# Mutating a minibinder against a Syf1/CRNKL1-like HAT-repeat protein

The target is Pre-mRNA-splicing factor Syf1/CRNKL1-like C-terminal HAT-repeats domain-containing protein.

Target sequence: ALYEELIANDIDRTREVYKSCVSIIPHSQFTFAKVWLLYAQFEIRQKELATARKVLGTAIGKCPKLKLFKGYIELELQLREFDRCRKIYEKYLEYDPGNSITWIKYAELEAILGNVDRSRAIYHLAINQPLMDMPEVLWKSFIDFETEQRV

Starting minibinder sequence: GEEEKKEAKESIDEFKEDIKSFIRWAKRVIKNSPKGSTTKKYVKSIKKAVKILKEIYKIEVKLFREDFGDDDIDDDFDDDDDLDDLDDDD

Co-folded model of the target and the binder:
Amino acid sequence: ALYEELIANDIDRTREVYKSCVSIIPHSQFTFAKVWLLYAQFEIRQKELATARKVLGTAIGKCPKLKLFKGYIELELQLREFDRCRKIYEKYLEYDPGNSITWIKYAELEAILGNVDRSRAIYHLAINQPLMDMPEVLWKSFIDFETEQRV
Amino acid sequence: GEEEKKEAKESIDEFKEDIKSFIRWAKRVIKNSPKGSTTKKYVKSIKKAVKILKEIYKIEVKLFREDFGDDDIDDDFDDDDDLDDLDDDD
Repeated sequence: ALYEELIANDIDRTREVYKSCVSIIPHSQFTFAKVWLLYAQFEIRQKELATARKVLGTAIGKCPKLKLFKGYIELELQLREFDRCRKIYEKYLEYDPGNSITWIKYAELEAILGNVDRSRAIYHLAINQPLMDMPEVLWKSFIDFETEQRV
Repeated sequence: GEEEKKEAKESIDEFKEDIKSFIRWAKRVIKNSPKGSTTKKYVKSIKKAVKILKEIYKIEVKLFREDFGDDDIDDDFDDDDDLDDLDDDD
């Protein structure tokens, strides 16, 4: 009973600390993606999925940075919410269409799910972007993908 | 397991480095800010954020220790990671 009360007090204390932190950080001047991710992960540990999603949605609205999108995608992957993963990938790629690794991970998700045609379409969209940060890495991944399909 | 412990430790270490990065940013902003009441309020808000971030870090270290036992994780920050000295001159 005492142990359970102490755990409950720590949880409430922890939640208030996270809420205070995200309210104080000047997000327009400093991007601190890790705090938002830790807050969302904390709420997942508390089985508060709706709260965790709201936290991450708010975070992306305030600072649409890769680290936040990656963390959100990882959350939804662990929950096997693949349609939500797709929406988050597509949202991020609107902000940063030149991110080769993100295109590759999106295409690989569809390949792992068995959606070869969708994976290939994602690769084609990626190689047609005007400015890629690592075009050689993207092309290597695409070539490896096509090689695996011929086996 | 051992893989879970390694991933958790890396996450905690990254968080500490992110806090240090925030403190370095804060020191630069405070040093370059004009002196006055508006800057003093801003400095107090940033100091509160750093204090809260350090508290969150200590909580995450505590949770790590509960899951995986004690190890060499340091839950303290160096003297360079402190803002308390920057605005006590008034």

Every structure and outcome here is a computed prediction, and none has been measured.

## D18V

The starting design is our first reference, the best design so far. Its D18, in helix 1, rests against target F32, and D18V replaces this acid with a small hydrophobic side chain. Is the variant predicted to bind more strongly than the reference, or more weakly?

Result: Neither; predicted binding is about equal, and the reference stays. V18 touches target F30 as well as F32, but binder F15 loses target F32 and binder W25 loses target F30. The gain and the losses may cancel.

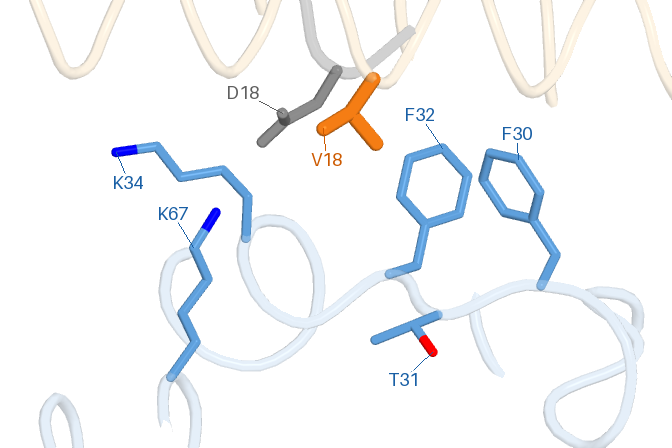
D18V near target F30, F32 and K34, with the old side chain gray, the new one orange and target residues blue. Each close-up shows one of several predicted models, with close polar atoms joined by dashes; some don't hold up in repeat predictions, and the text doesn't count them.

## W25F

Binder W25, in helix 1, lies against the target loop residues P26, Q29 and F30. W25F makes its aromatic side chain smaller. True or false: this changes predicted binding very little.

Result: False; predicted binding improves greatly, and this variant becomes the reference. F25 keeps the same partners, while binder E55 gains contact with target V17. The smaller ring may let the binder settle better against the loop, though the contacts alone hardly explain so large a gain.

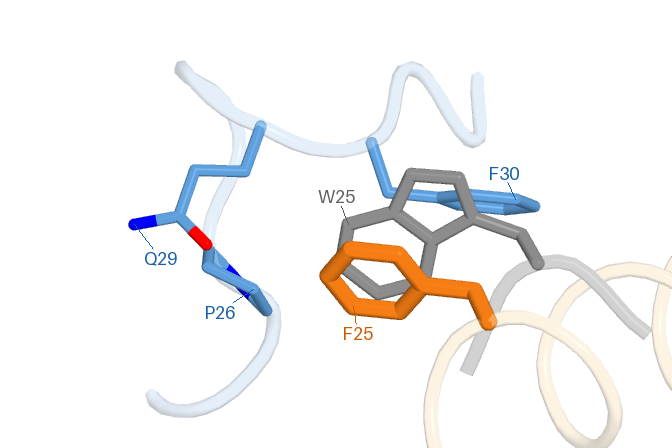
W25F beside target P26, Q29 and F30.

## F15L

Binder F15, in helix 1, touches target F32, K34 and L38. Consider the claim that trading its ring for leucine would impair recognition of the target. Is it true?

Result: Not true; predicted recognition improves, and F15L is carried forward. L15 meets the same residues, and neighbouring binder E14 gains a salt bridge to target K34. Leucine plausibly preserves the hydrophobic contact while leaving room for the lysine to reach the glutamate.

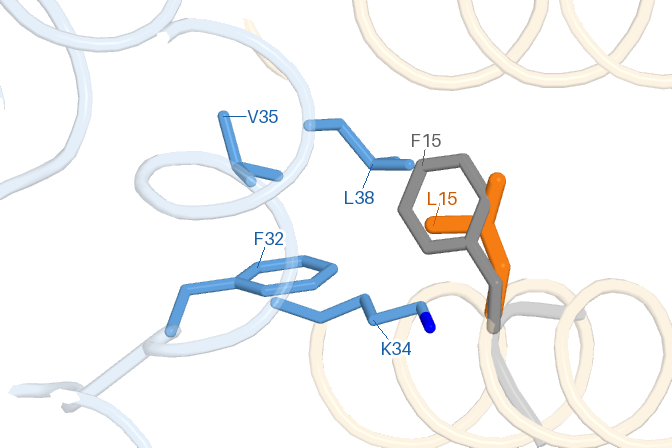
F15L among target F32, K34, V35 and L38.

## S21A, I46L and L86V

Binder S21, in helix 1, touches target F30, and binder I46, in helix 2, touches target P26. L86 lies in a binder loop with no lasting target contact. In which direction do S21A, I46L and L86V together push predicted binding?

Result: Nowhere; it stays about level, and none is kept. A21 still meets target F30, L46 still meets target P26, and V86 finds no regular partner. These modest substitutions appear to reproduce the existing interface.

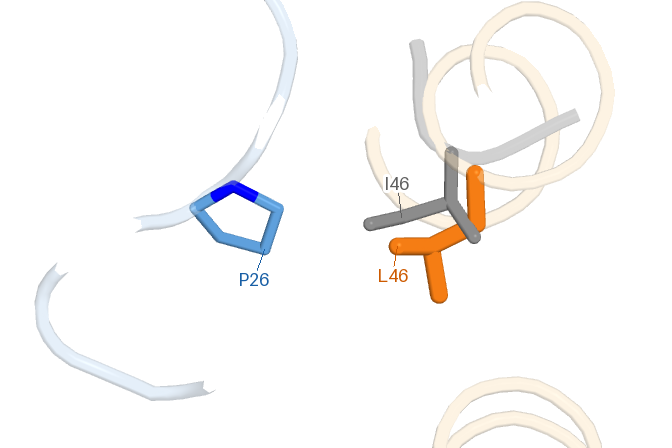
I46L next to target P26.

## S21A

On its own, S21A removes just a hydroxyl from the helix 1 serine beside target F30. It is a basic question, but what does that do to predicted affinity?

Result: It leaves it essentially alone, so the reference keeps S21. Alanine maintains the contact with target F30, which suggests that the hydroxyl contributes little here.

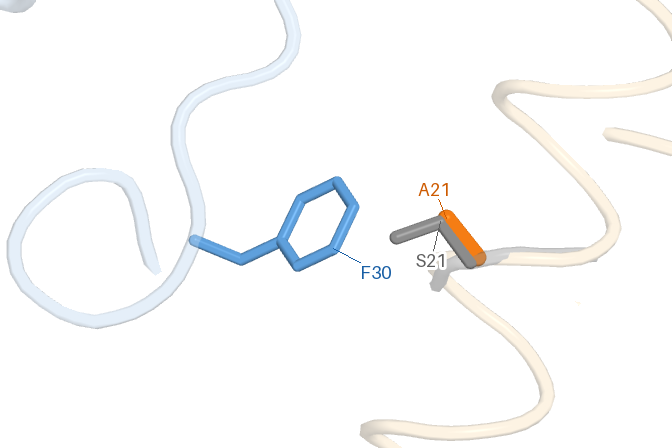
S21A next to target F30.

## I19M

Binder I19, in helix 1, leans on target F32. I19M substitutes a longer, more flexible hydrophobic side chain. Should we expect a stronger binder or a weaker one?

Result: Neither; modelled binding is equivalent, and I19 stays. M19 still touches target F32. Binder E14 adds side-chain packing against target K34, and binder I59 reaches target V17, so extra contacts need not bring a better prediction.

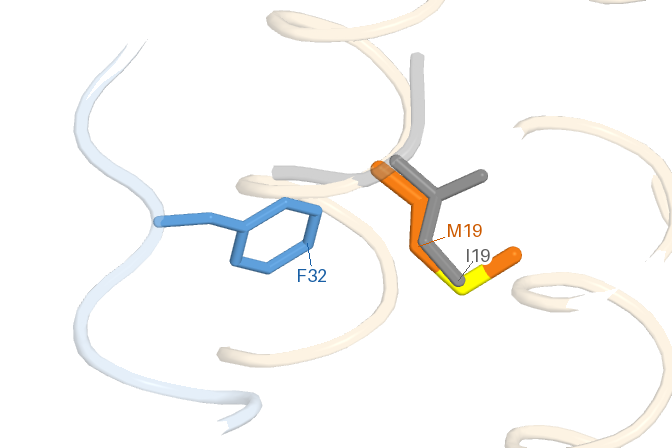
I19M beside target F32.

## L15E

Binder L15 sits in helix 1 against target F32, K34 and L38. L15E introduces a negative charge there. True or false: predicted binding hardly changes.

Result: False; predicted binding deteriorates sharply, and L15 is retained. The variant cannot be placed reliably on the target, so its contacts are unknown. Although target K34 might seem a suitable partner for glutamate, the cost of burying a charge beside target F32 and L38 probably outweighs any attraction.

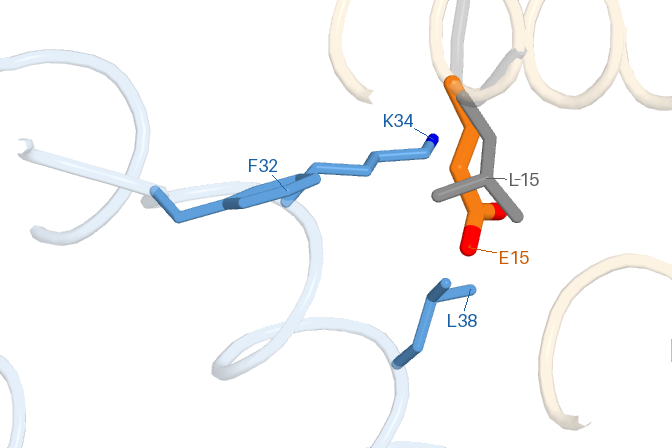
L15E laid onto the earlier design's pose, with target F32, K34 and L38.

## E66R

Binder E66, in helix 2, makes no consistent contact with the target. Suppose someone says that reversing its charge with E66R would impair recognition. Is that true?

Result: Not true; predicted recognition holds steady, and the reference is unchanged. R66 also lacks a regular partner, which probably explains why its charge matters so little.

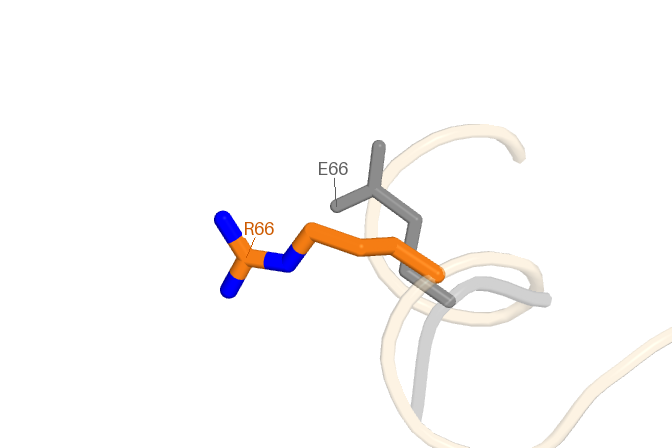
E66R, with no target residue close enough to be drawn.

## F22M, K48Y and I52V

Binder F22, in helix 1, nestles among target P26, F30 and F32. In binder helix 2, K48 touches target I24, and I52 touches target S20 and C21. Which way do F22M, K48Y and I52V together move predicted binding?

Result: Far downward, and all are discarded. M22 keeps only target F30, Y48 merely grazes target V17, S20 and I24, and V52 shifts to target V17. Binder L15 and I19 both lose target F32, and the salt bridge from binder E14 to target K34 disappears.

Removing the ring at position 22 may loosen the hydrophobic cluster around the target loop. The helix 2 mutations could also displace the binder, however, so no single mutation can take the blame.

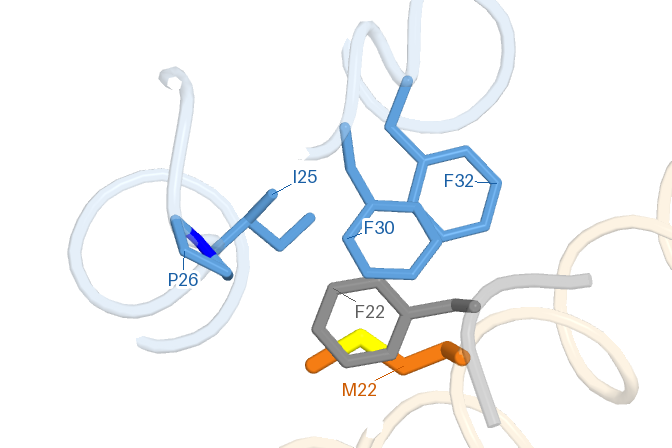
F22M among target I25, P26, F30 and F32.

## D18G, L63R and E66R

Binder D18, in helix 1, contacts target F32. In binder helix 2, L63 only brushes target R45, and E66 has no regular partner. Put simply, what do D18G, L63R and E66R do to predicted affinity?

Result: They raise it, and all three enter the reference. G18 has only faint contact with target F30 and F32, R63 lies against target R45 despite their like charges, and R66 remains unengaged. Binder E14, I52 and I59 gain packing against target K34, I24 and V17 respectively, while binder F22 loses target F32.

Glycine may let the helices sit closer to the target, and arginine's long side chain may offer enough contact to offset the repulsion. E66R made little difference alone, which points toward D18G or L63R, but neither is isolated.

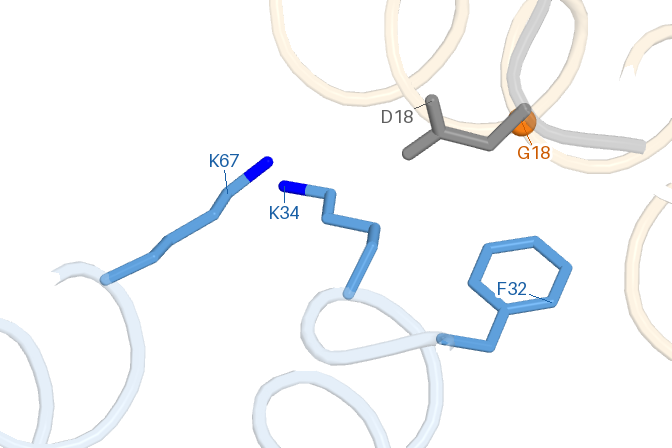
D18G near target F32, K34 and K67.

## I52L

Binder I52, in helix 2, now touches target S20, C21 and I24. I52L keeps its size but moves the branch point. Which describes the predicted variant better, a stronger binder or a weaker one?

Result: Neither; it is predicted to bind about equally, and I52 remains. L52 holds target S20 and C21 but loses I24. Binder A49 also loses target I24, and binder L15 loses target F32. The remaining hydrophobic contacts seem sufficient to absorb these changes.

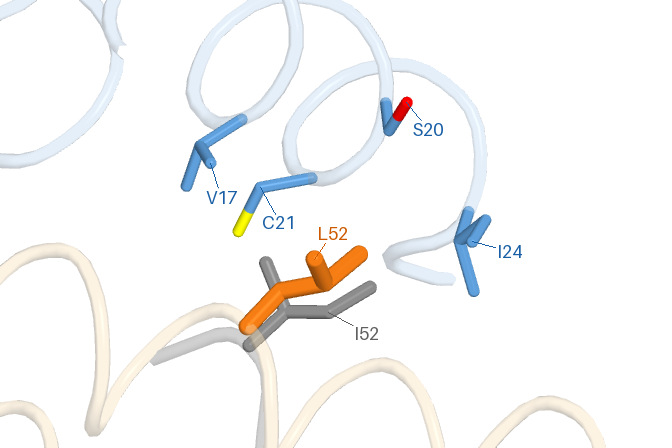
I52L among target V17, S20, C21 and I24.

## S45N

Binder S45, in helix 2, scarcely reaches target I24. S45N gives it a larger polar side chain. True or false: computed binding changes very little.

Result: True, and S45 is kept. N45 makes fuller contact with target I24, but binder A49 and I52 both lose theirs with that residue. The asparagine may simply be taking over from its neighbours.

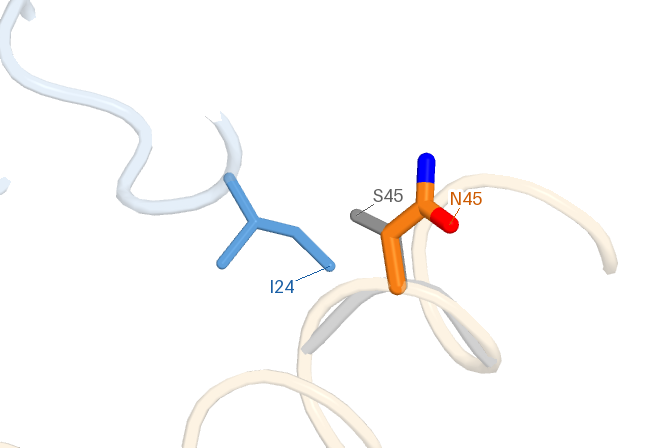
S45N beside target I24.

## D84E

Binder D84 lies in the acidic loop at the end of the chain, without a stable target contact. Would it be true to say that lengthening it to glutamate impairs recognition?

Result: No; predicted recognition stays steady, and so does the reference. E84 keeps the charge and likewise has no lasting partner. Binder L15 loses target F32 and binder F22 loses target I25, distant shifts with no obvious link to the mutation.

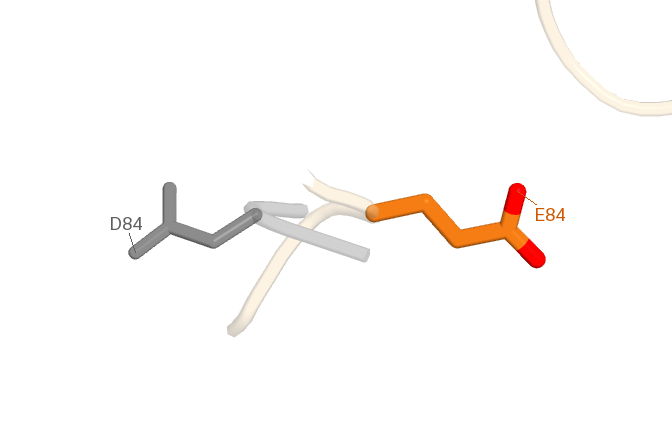
D84E, with no target residue near enough to show.

## S45N, I46L and D72S

In binder helix 2, S45 skims target I24 and I46 rests on target P26. D72, in a binder loop, has no persistent contact. In which direction do S45N, I46L and D72S push modelled binding?

Result: Nowhere to speak of, and none is adopted. N45 engages target I24 while binder K48 and I52 lose it. L46 keeps target P26, and S72 stays unengaged. As with S45N alone, contact around target I24 seems to be redistributed without benefit.

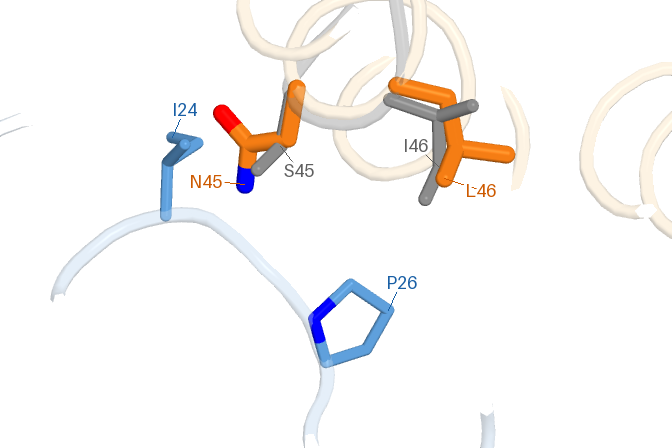
I46L and S45N with target I24 and P26.

## L53F

Binder L53, in helix 2, touches target C21 and F32. L53F puts a bulkier aromatic ring there. Forgive the simple question, but what happens to predicted affinity?

Result: It falls, and L53 stays. F53 keeps those partners and adds target I24 and I25. However, binder F22 loses target I25, binder F25 loses target P26, and binder Y42 loses its hydrogen bond to target Q29. The ring probably crowds the site, gaining its own contacts at the expense of the binder's hold on the target loop.

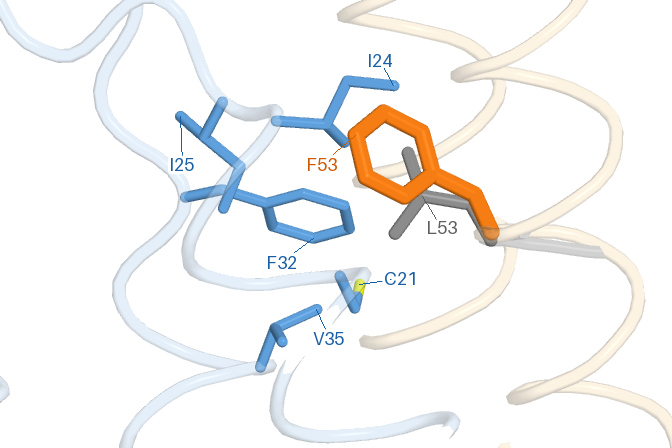
L53F among target C21, I24, I25, F32 and V35.

## I19V

Binder I19, in helix 1, lies against target F32, and I19V shortens it by one carbon. Is the expected binding stronger or weaker than that of the reference?

Result: Neither; it is predicted to be much the same, and I19 is retained. V19 still reaches target F32. Since isoleucine, methionine and valine fare alike, the exact shape of this hydrophobic side chain seems unimportant.

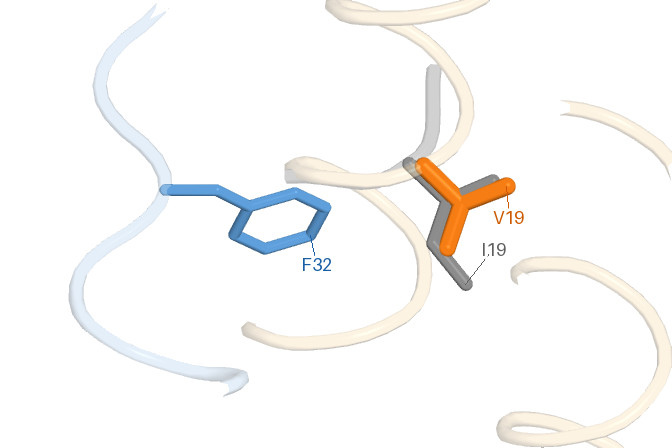
I19V beside target F32.

## K31R

Binder K31, in helix 1, has no sustained contact with the target. K31R preserves its positive charge. True or false: predicted binding barely moves.

Result: True, and the reference stands. R31 has no regular partner either, so this conservative mutation probably leaves the interface undisturbed.

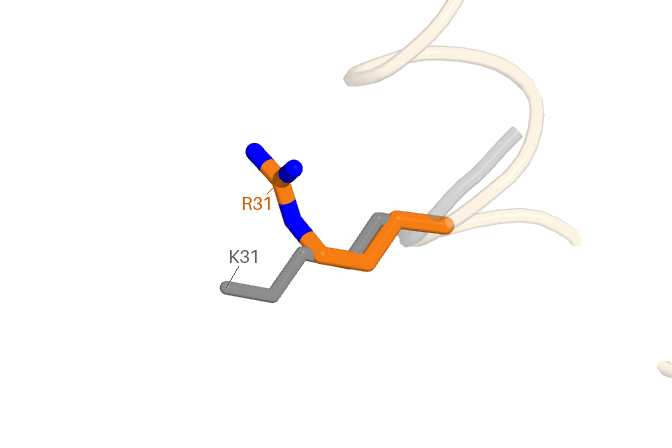
K31R, with no target residue within drawing range.

## The final design and what this target wants

The best design overall carries F15L, D18G, W25F, L63R and E66R. It is predicted to bind far better than the starting design, and its interface is modelled with confidence.

Final sequence: GEEEKKEAKESIDELKEGIKSFIRFAKRVIKNSPKGSTTKKYVKSIKKAVKILKEIYKIEVKRFRRDFGDDDIDDDFDDDDDLDDLDDDD

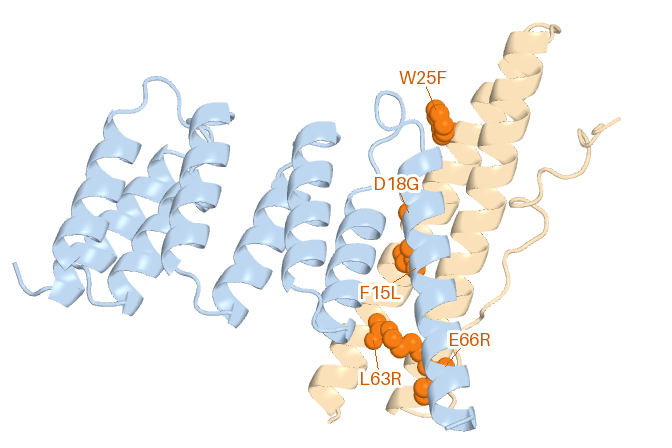
The whole final complex, with the target pale blue, the binder pale orange and side chains that differ from the start as orange spheres.

The predictions favor a hydrophobic face on binder helix 1, fitted to the target loop from P26 to F32 and to nearby target K34 and L38. The clearest preferences are phenylalanine over tryptophan at binder position 25 and leucine over phenylalanine at 15. Binder F22 is worth preserving, although it was changed only alongside other residues. Binder position 19 accepts several aliphatic side chains, and 21 accepts serine or alanine.

On binder helix 2, the favored design uses aliphatic I52, L53, I56 and I59 to cover the target helix around V17 and C21. Position 52 takes isoleucine or leucine, while 53 fares better with leucine than phenylalanine. Polar contacts surround this core: binder E14 forms salt bridges with target K34 and K67, and binder S11, Y42 and E60 form hydrogen bonds with target K34, Q29 and Y18 respectively. No variant tests these polar positions directly, and binder G18 and R63 are supported only as a set with R66.

The predictions argue against a negative charge at binder position 15, an aromatic ring at 53, and the combination of F22M, K48Y and I52V. They show little to gain from mutations away from the interface. Above all, they favor hydrophobic side chains that fit their sites while letting neighbouring residues keep hold of the target.